# A nanobody at the terminal tryptophan of ribosomal protein uS8

A tryptophan closes the chain of small ribosomal subunit protein uS8 from Solibacter usitatus, and its broad indole ring is the landmark of the site examined here. Near it lie a loop bearing leucine and methionine, a pair of serines and two arginines. The binder is a nanobody (VHH). All structures and binding outcomes that follow are computer predictions, with nothing measured in the laboratory.

Target sequence: MTSDPIADMLTRVRNAIQARHPKVDVPASKLKAEIARILKEEGYITNFKVAEEGAKKTIKIYLKYANNNSPVISAIERVSRPGCRVYVGQTDIPRVLGGMGINILTTPRGVMTGRDAHKEHLGGEILCRVW

Starting nanobody: QVQLQESGGGLVQPGGSLRLSCAASGSVDSSYIMGWYRQDPGKGRELVALIFPNGNTKYAGSVKGRFTISRDNAKNTVYLEMSSLKPEDTAVYYCNAVKFLEGLGYDEFWGQGTQVTVSS

Predicted complex (target, then binder):
């Protein structure tokens, strides 16, 4: 049993990137699928699929590499953690690297980037940041 | 107390080349994300290029293919090789160093800037 399933997902992604794997599997959840959706929409991954393997559902994340096998995701970090949650109001959402990276938040209106949360005047919990 | 010192700016003709340097010192080391930004008078700073601790780079669309960022960890220095320069590239160029800490914390440093002027 993983005490921080989001941190587990991000660690699996980082490890797969360091090994230059074409994909990585993570145990499925609605929140993880929403994170994968945003990664795809923002151009960090090629695609993702939810697949059933026996009694369990798995998210297959297809990693994206540019020329010379360079990973498109340069870093992906957990921000809010059990024991140290990070919440921000809509005016306090930080930018990542002048806008070159993103924050992924959970908000009352769903999971979205910090940019979209700001546009919708929403605050929330910062799950992770990507660049 | 200067953590980042830029050099290499100047006046060049369109189509010319320049190399900017940013010498880092103090607490700024190879674990920092280094970058170049530029700014016209009265406007906000625009990201130009980034280099990450793992060596990956990213570029603004307007400079991709013409500018190259690189890093010499032994000299603790970051370079921006600029080629095929256009009048639109005229700006003050700033070196930036960032390291994300836990939560919302981060260390960020800026240089004082170096002027690049491209005119015919």

Residues are numbered sequentially along each chain, without an antibody numbering scheme. At the outset, the nanobody's I33, F52 and F100 gather around the target's L97 and W131, while its L47, L50 and K58 lie against the target's M100. Each mutant is built on the best design so far, called the current lead, and is compared with it.

## The tryptophan patch and its borders

The CDR2 swap F52Y is predicted to weaken binding greatly. In the starting nanobody, F52 rests against the target's S74, L97 and W131, whereas the mutant yields no reliable model of the complex. Tyrosine adds only a hydroxyl, but a polar group is costly to bury without a partner, and there may be little room for one here.

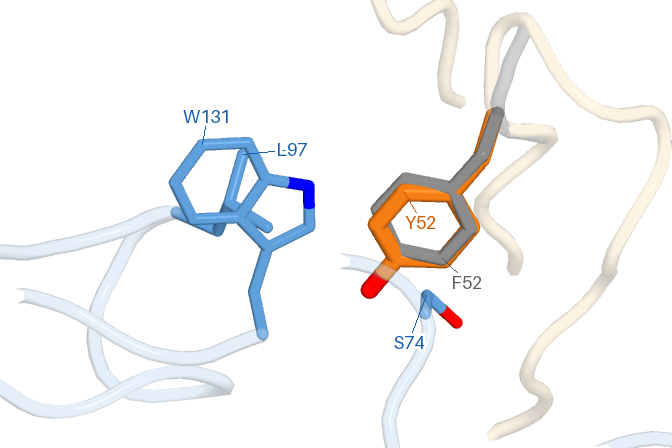
F52Y beside target residues S74, L97 and W131, with the old side chain in gray, the new one in orange and the target's residues in blue. Throughout, dashed lines are the polar contacts of just the one model drawn; some don't hold up in repeat predictions, and the text doesn't count them.

With L101F, in CDR3, the modelled interaction gets weaker. L101 hydrogen-bonds to the target's R129 through its backbone, which phenylalanine could in principle do as well. The mutant cannot be placed on the target with confidence, and the contacts leave the loss unexplained.

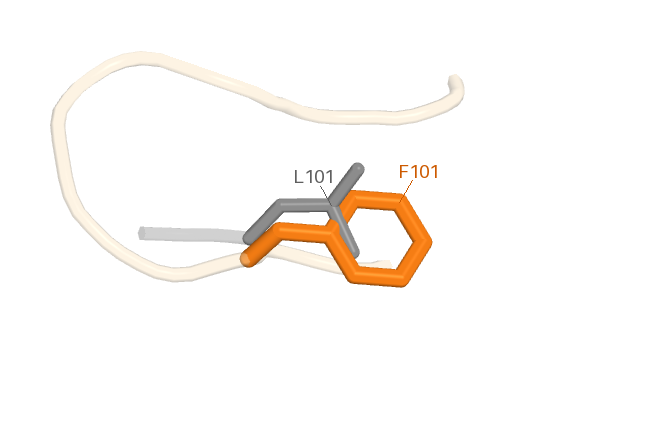
The L101F swap, with no target residue near enough to be drawn.

Replacing N56 in CDR2 with threonine, N56T, is predicted to weaken binding. The asparagine forms hydrogen bonds with the target's S70 and the backbone of P71, and no dependable binding mode emerges without it. Threonine is polar too, but it probably lacks the reach and the paired donor and acceptor of the amide.

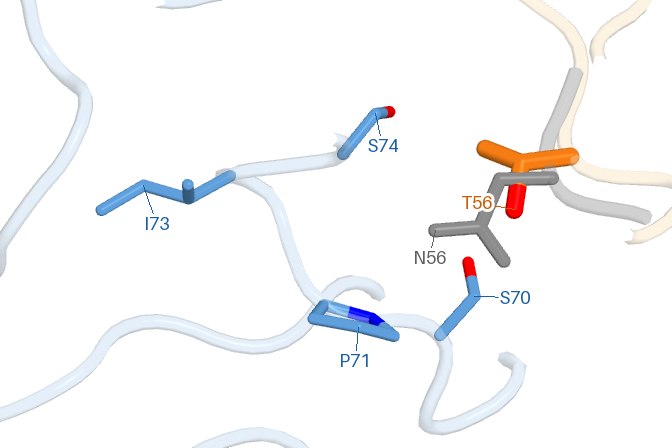
N56T among target residues S70, P71, I73 and S74.

A mutant combining E102R and Y106P in CDR3 has a far weaker modelled interaction. Beforehand, E102 forms a salt bridge with the target's R81, and Y106 makes no lasting contact. Afterwards the docking is uncertain. One swap reverses a charge and the other restricts the loop's backbone, and this mutant cannot separate their effects.

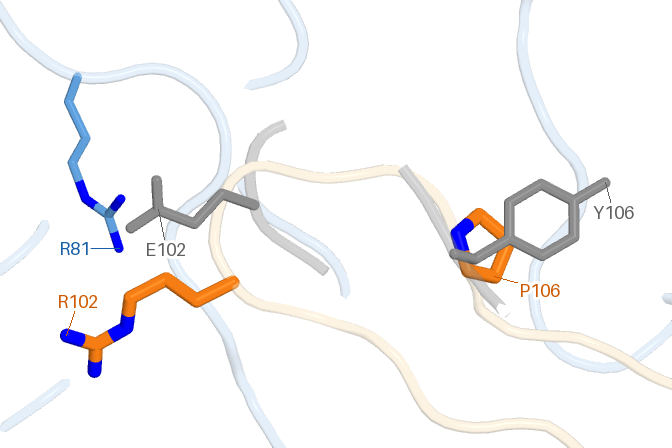
The E102R and Y106P mutant in close-up, with target residue R81.

N56W is predicted to weaken binding. Tryptophan offers a large ring in place of the amide that bonds to the target's S70 and P71, and the model finds no convincing fit. Since both a small polar residue and a bulky aromatic one fall short, this edge of the site seems to favor the particular hydrogen-bond geometry of asparagine.

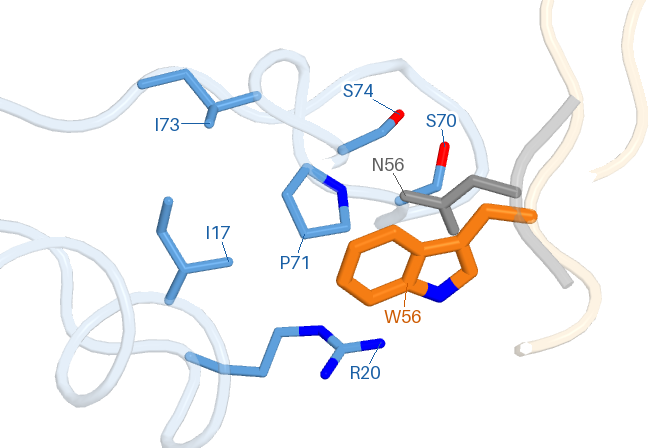
N56W with target residues I17, R20, S70, P71, I73 and S74.

When I33L and L104I are made together, the modelled interaction gets much weaker. I33, in CDR1, normally sits against the target's L97 and W131, and L104, in CDR3, against its V86. The mutant has no trustworthy placement. Each swap preserves size and hydrophobicity while moving a branch point, so shape is the likely issue, though neither can be singled out. The starting nanobody remains the current lead.

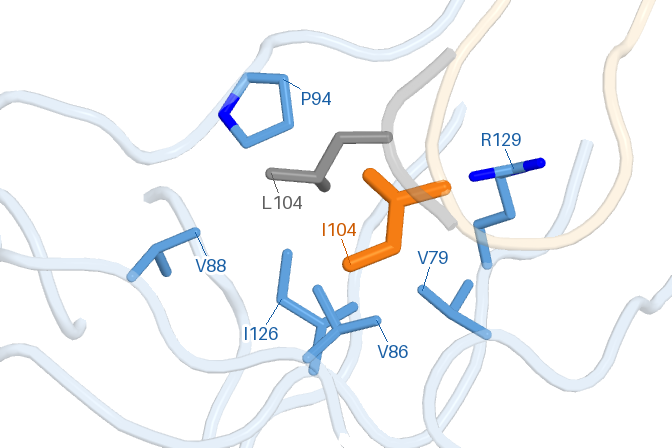
L104I, with the mutant overlaid on the earlier design's pose, among target residues V79, V86, V88, P94, I126 and R129.

## Around the target's R81

Pairing Y59F with E102R is predicted to strengthen binding. Position 59, in CDR2, only grazes the target's M100, whether as tyrosine or phenylalanine. At position 102, the salt bridge to the target's R81 gives way to an arginine lying against it, bringing two positive charges close. Elsewhere, the nanobody's F100 loses touch with the target's V96.

Arginines can stack their flat guanidinium groups despite the repulsion, but the contacts do not clearly account for the gain, and neither swap can claim it alone. The salt bridge is evidently dispensable in this setting, which casts some suspicion on the proline in the earlier E102R and Y106P mutant. Both Y59F and E102R pass into the current lead.

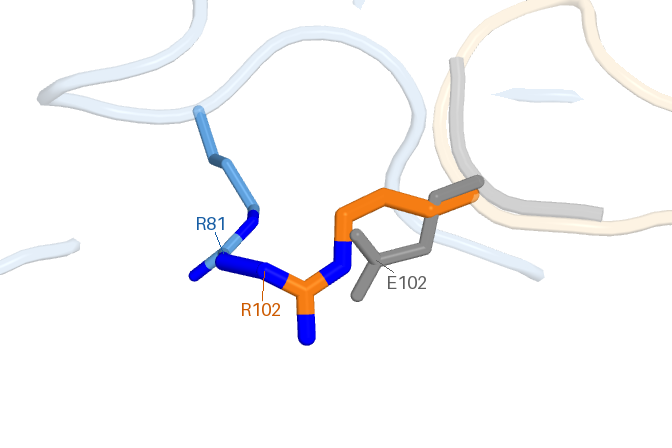
E102R next to target residue R81.

## The hydrophobic surface of L97, M100 and W131

On its own, I33L is predicted to weaken binding sharply. The isoleucine's packing against the target's L97 and W131 is replaced by no well-defined complex at all. Isoleucine branches next to the backbone and leucine one carbon farther out, and the former shape appears to suit this space better. This swap could have been enough to cause the earlier loss with L104I, whose own effect remains unknown.

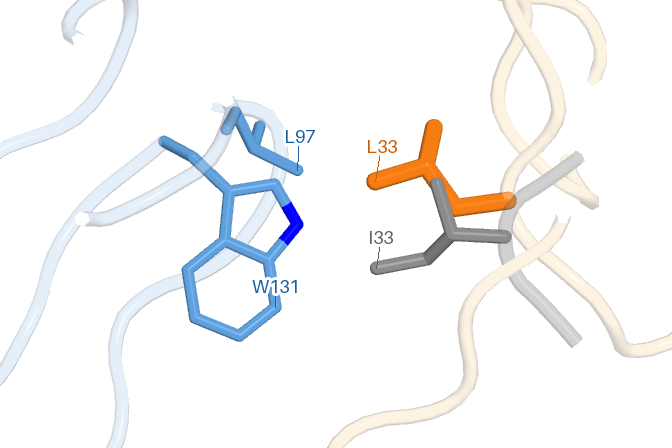
I33L beside target residues L97 and W131.

The modelled interaction gets weaker with L50I, in CDR2. Isoleucine meets the same target residues as leucine, L97 and M100, and the nanobody's F100 even regains contact with the target's V96. These contacts do not explain the decline, though branching close to the backbone may fit less comfortably here.

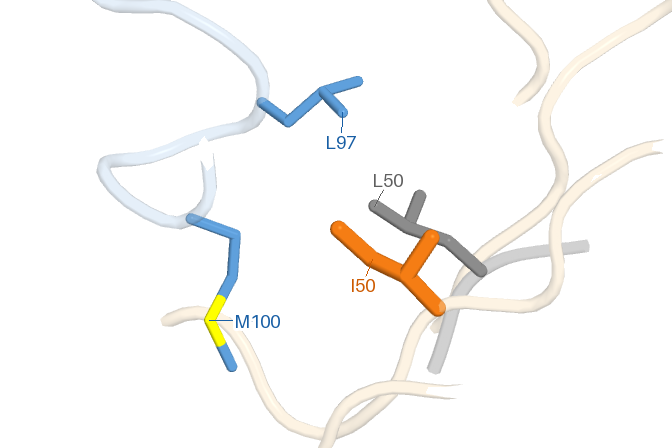
L50I against target residues L97 and M100.

F52Y, made on the lead carrying F59 and R102, is predicted to weaken binding. This time the complex is well defined: tyrosine lies against the target's S74, L97 and W131 as phenylalanine does, and the nanobody's F100 picks up the target's V96. The hydroxyl gains no hydrogen bond to the target, consistent with a polar group that brings a cost and no return.

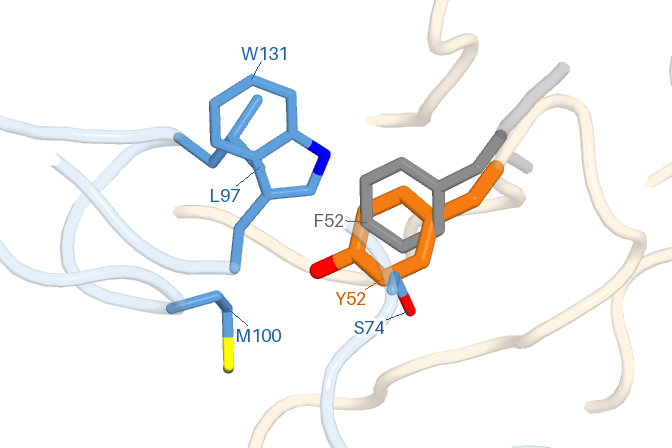
F52Y with target residues S74, L97, M100 and W131.

With L50Y, the modelled interaction gets stronger. Tyrosine keeps leucine's contacts with the target's L97 and M100. In CDR3, V98 now reaches the target's L97 and F100 meets its V96, although the backbone hydrogen bond from L101 to the target's R129 disappears. The broad ring plausibly covers the leucine and methionine better than either aliphatic side chain. The restored V96 contact is unlikely to be the whole reason, since it also appears in the two preceding mutants. Y50 joins the current lead.

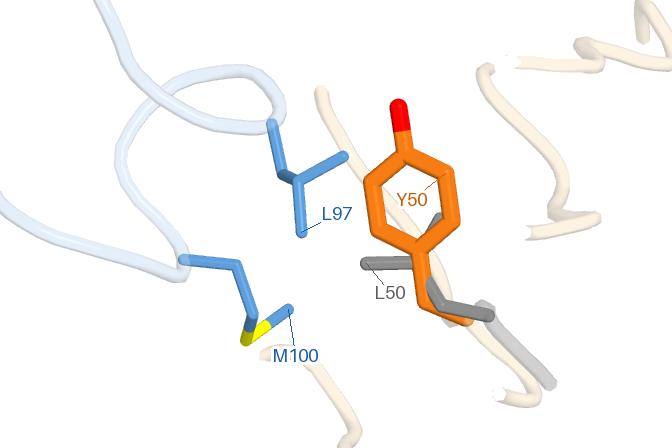
L50Y against target residues L97 and M100.

Introducing F52Y alongside Y50 is predicted to weaken binding by a wide margin. The ring still touches the target's S74, L97 and W131, so the contacts alone do not reveal the cause. The same direction of change in three backgrounds nevertheless suggests that the hydroxyl itself is unwelcome, even though tyrosine is favored just two positions away.

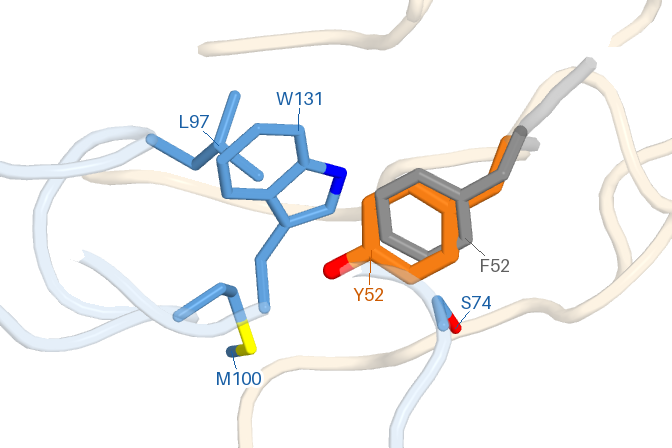
F52Y in the Y50 background, with target residues S74, L97, M100 and W131.

F52L together with the reversion F59Y makes the modelled interaction far weaker. Leucine at 52 still touches the target's S74 and W131 but no longer reaches L97, while position 59 continues to skim the target's M100. The nanobody's V98 also loses L97, and its N56 loses the hydrogen bond to the target's P71 backbone, though the bond from L101 to the target's R129 returns. The changed contacts suggest that leucine is too small to stand in for the ring, but a contribution from F59Y cannot be excluded.

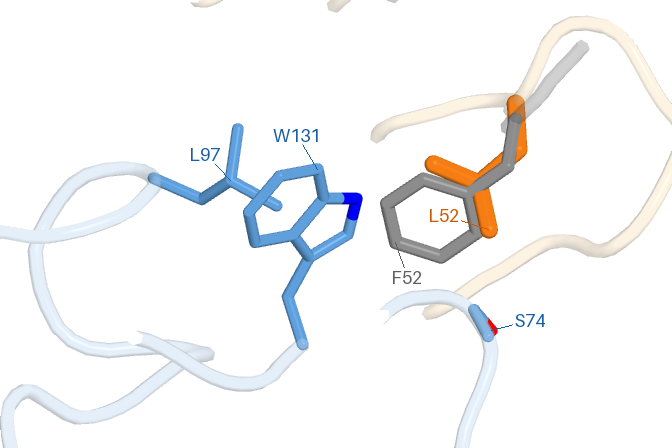
F52L beside target residues S74, L97 and W131.

## CDR3 and CDR1 around the indole

Shrinking the nanobody's F100 to valine, F100V, is predicted to weaken binding severely. The phenyl ring spans the target's V96, L97, R129 and W131, and the valine mutant gives no credible arrangement of the two proteins. A short branched side chain probably cannot bridge these residues, and it offers no aromatic face to the tryptophan or arginine.

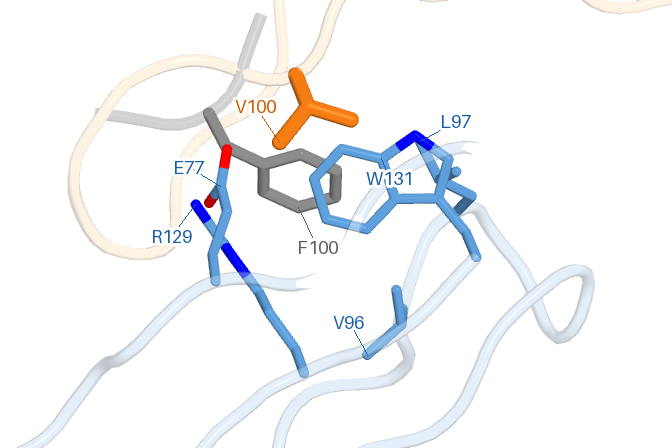
F100V among target residues E77, V96, L97, R129 and W131.

The CDR3 swap Y106K is predicted to strengthen binding. Neither tyrosine nor lysine holds a persistent contact with the target, so direct interactions do not explain the result. An indirect effect on the loop's shape is possible, which would also fit the suspicion about proline at this position. K106 is carried into the current lead.

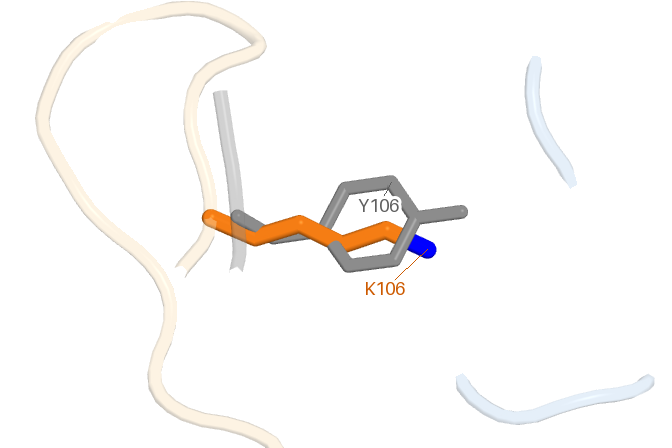
The Y106K swap, with no target residue close enough to appear.

With I33L on this lead, the modelled interaction gets weaker. Leucine keeps the contacts with the target's L97 and W131, but its surroundings shift. The nanobody's Y37 gains packing and a hydrogen bond to the backbone of the target's G98, and its L101 bonds to R129 again. Meanwhile, the nanobody's L47 loses the target's G98, its K58 loses a hydrogen bond to the M100 backbone, and its V98 leaves L97. Moving one branch point seems to reseat the interface, and the new contacts apparently do not repay those lost.

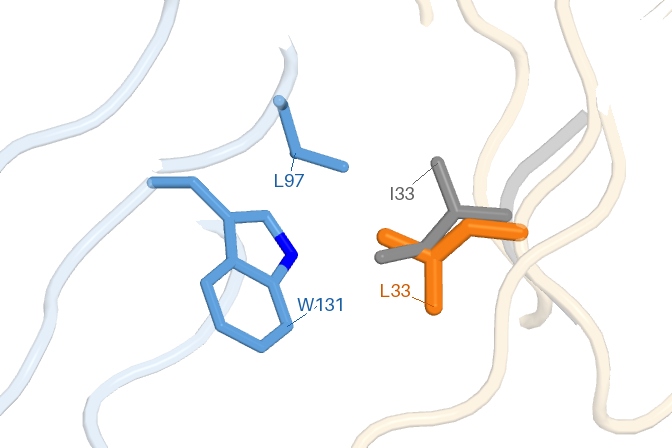
I33L in the K106 background, with target residues L97 and W131.

## The whole interface

The best design overall carries L50Y, Y59F, E102R and Y106K. It is predicted to bind far more strongly than the starting nanobody, and its interface is modelled with confidence.

Final nanobody: QVQLQESGGGLVQPGGSLRLSCAASGSVDSSYIMGWYRQDPGKGRELVAYIFPNGNTKFAGSVKGRFTISRDNAKNTVYLEMSSLKPEDTAVYYCNAVKFLRGLGKDEFWGQGTQVTVSS

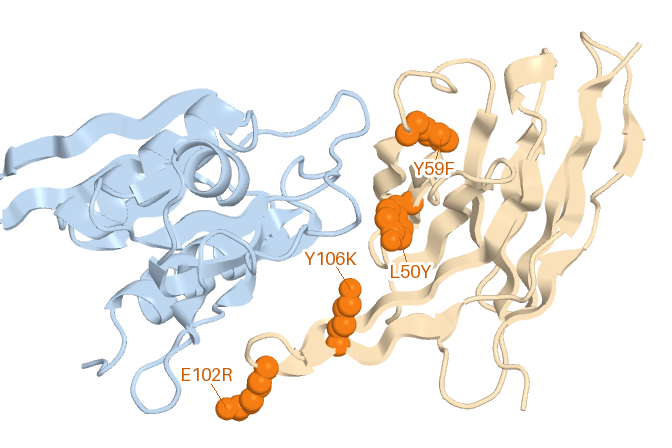
The final complex, with the target in pale blue, the nanobody in pale orange and the side chains that differ from the start as orange spheres.

The predictions favor a closely fitted hydrophobic cover over the target's L97 and W131: isoleucine at nanobody position 33 and phenylalanine at 52 and 100. Tyrosine is preferred at 50, where it rests on L97 in the final model, with the nanobody's V98 also meeting that leucine. On the polar edge, the predictions favor asparagine at 56, which bonds to the target's S70, S74 and P71 backbone.

Other support comes from residues never varied alone. The nanobody's L47 and K58 hold the target's M100, with K58 also bonding to its Y44. In CDR3, the G103 backbone bonds to the target's R129, and L104 covers its V86. Arginine at 102 with phenylalanine at 59 is favored as a pair, so a negative charge opposite the target's R81 does not appear necessary. Lysine at 106 is favored without a steady contact.

The predictions argue against a hydroxyl at 52, a small side chain at 100, threonine or tryptophan at 56, phenylalanine at 101, and exchanging leucine and isoleucine at 33 or 50. Leucine at 52, isoleucine at 104 and proline at 106 also merit caution, though each is seen only alongside another swap.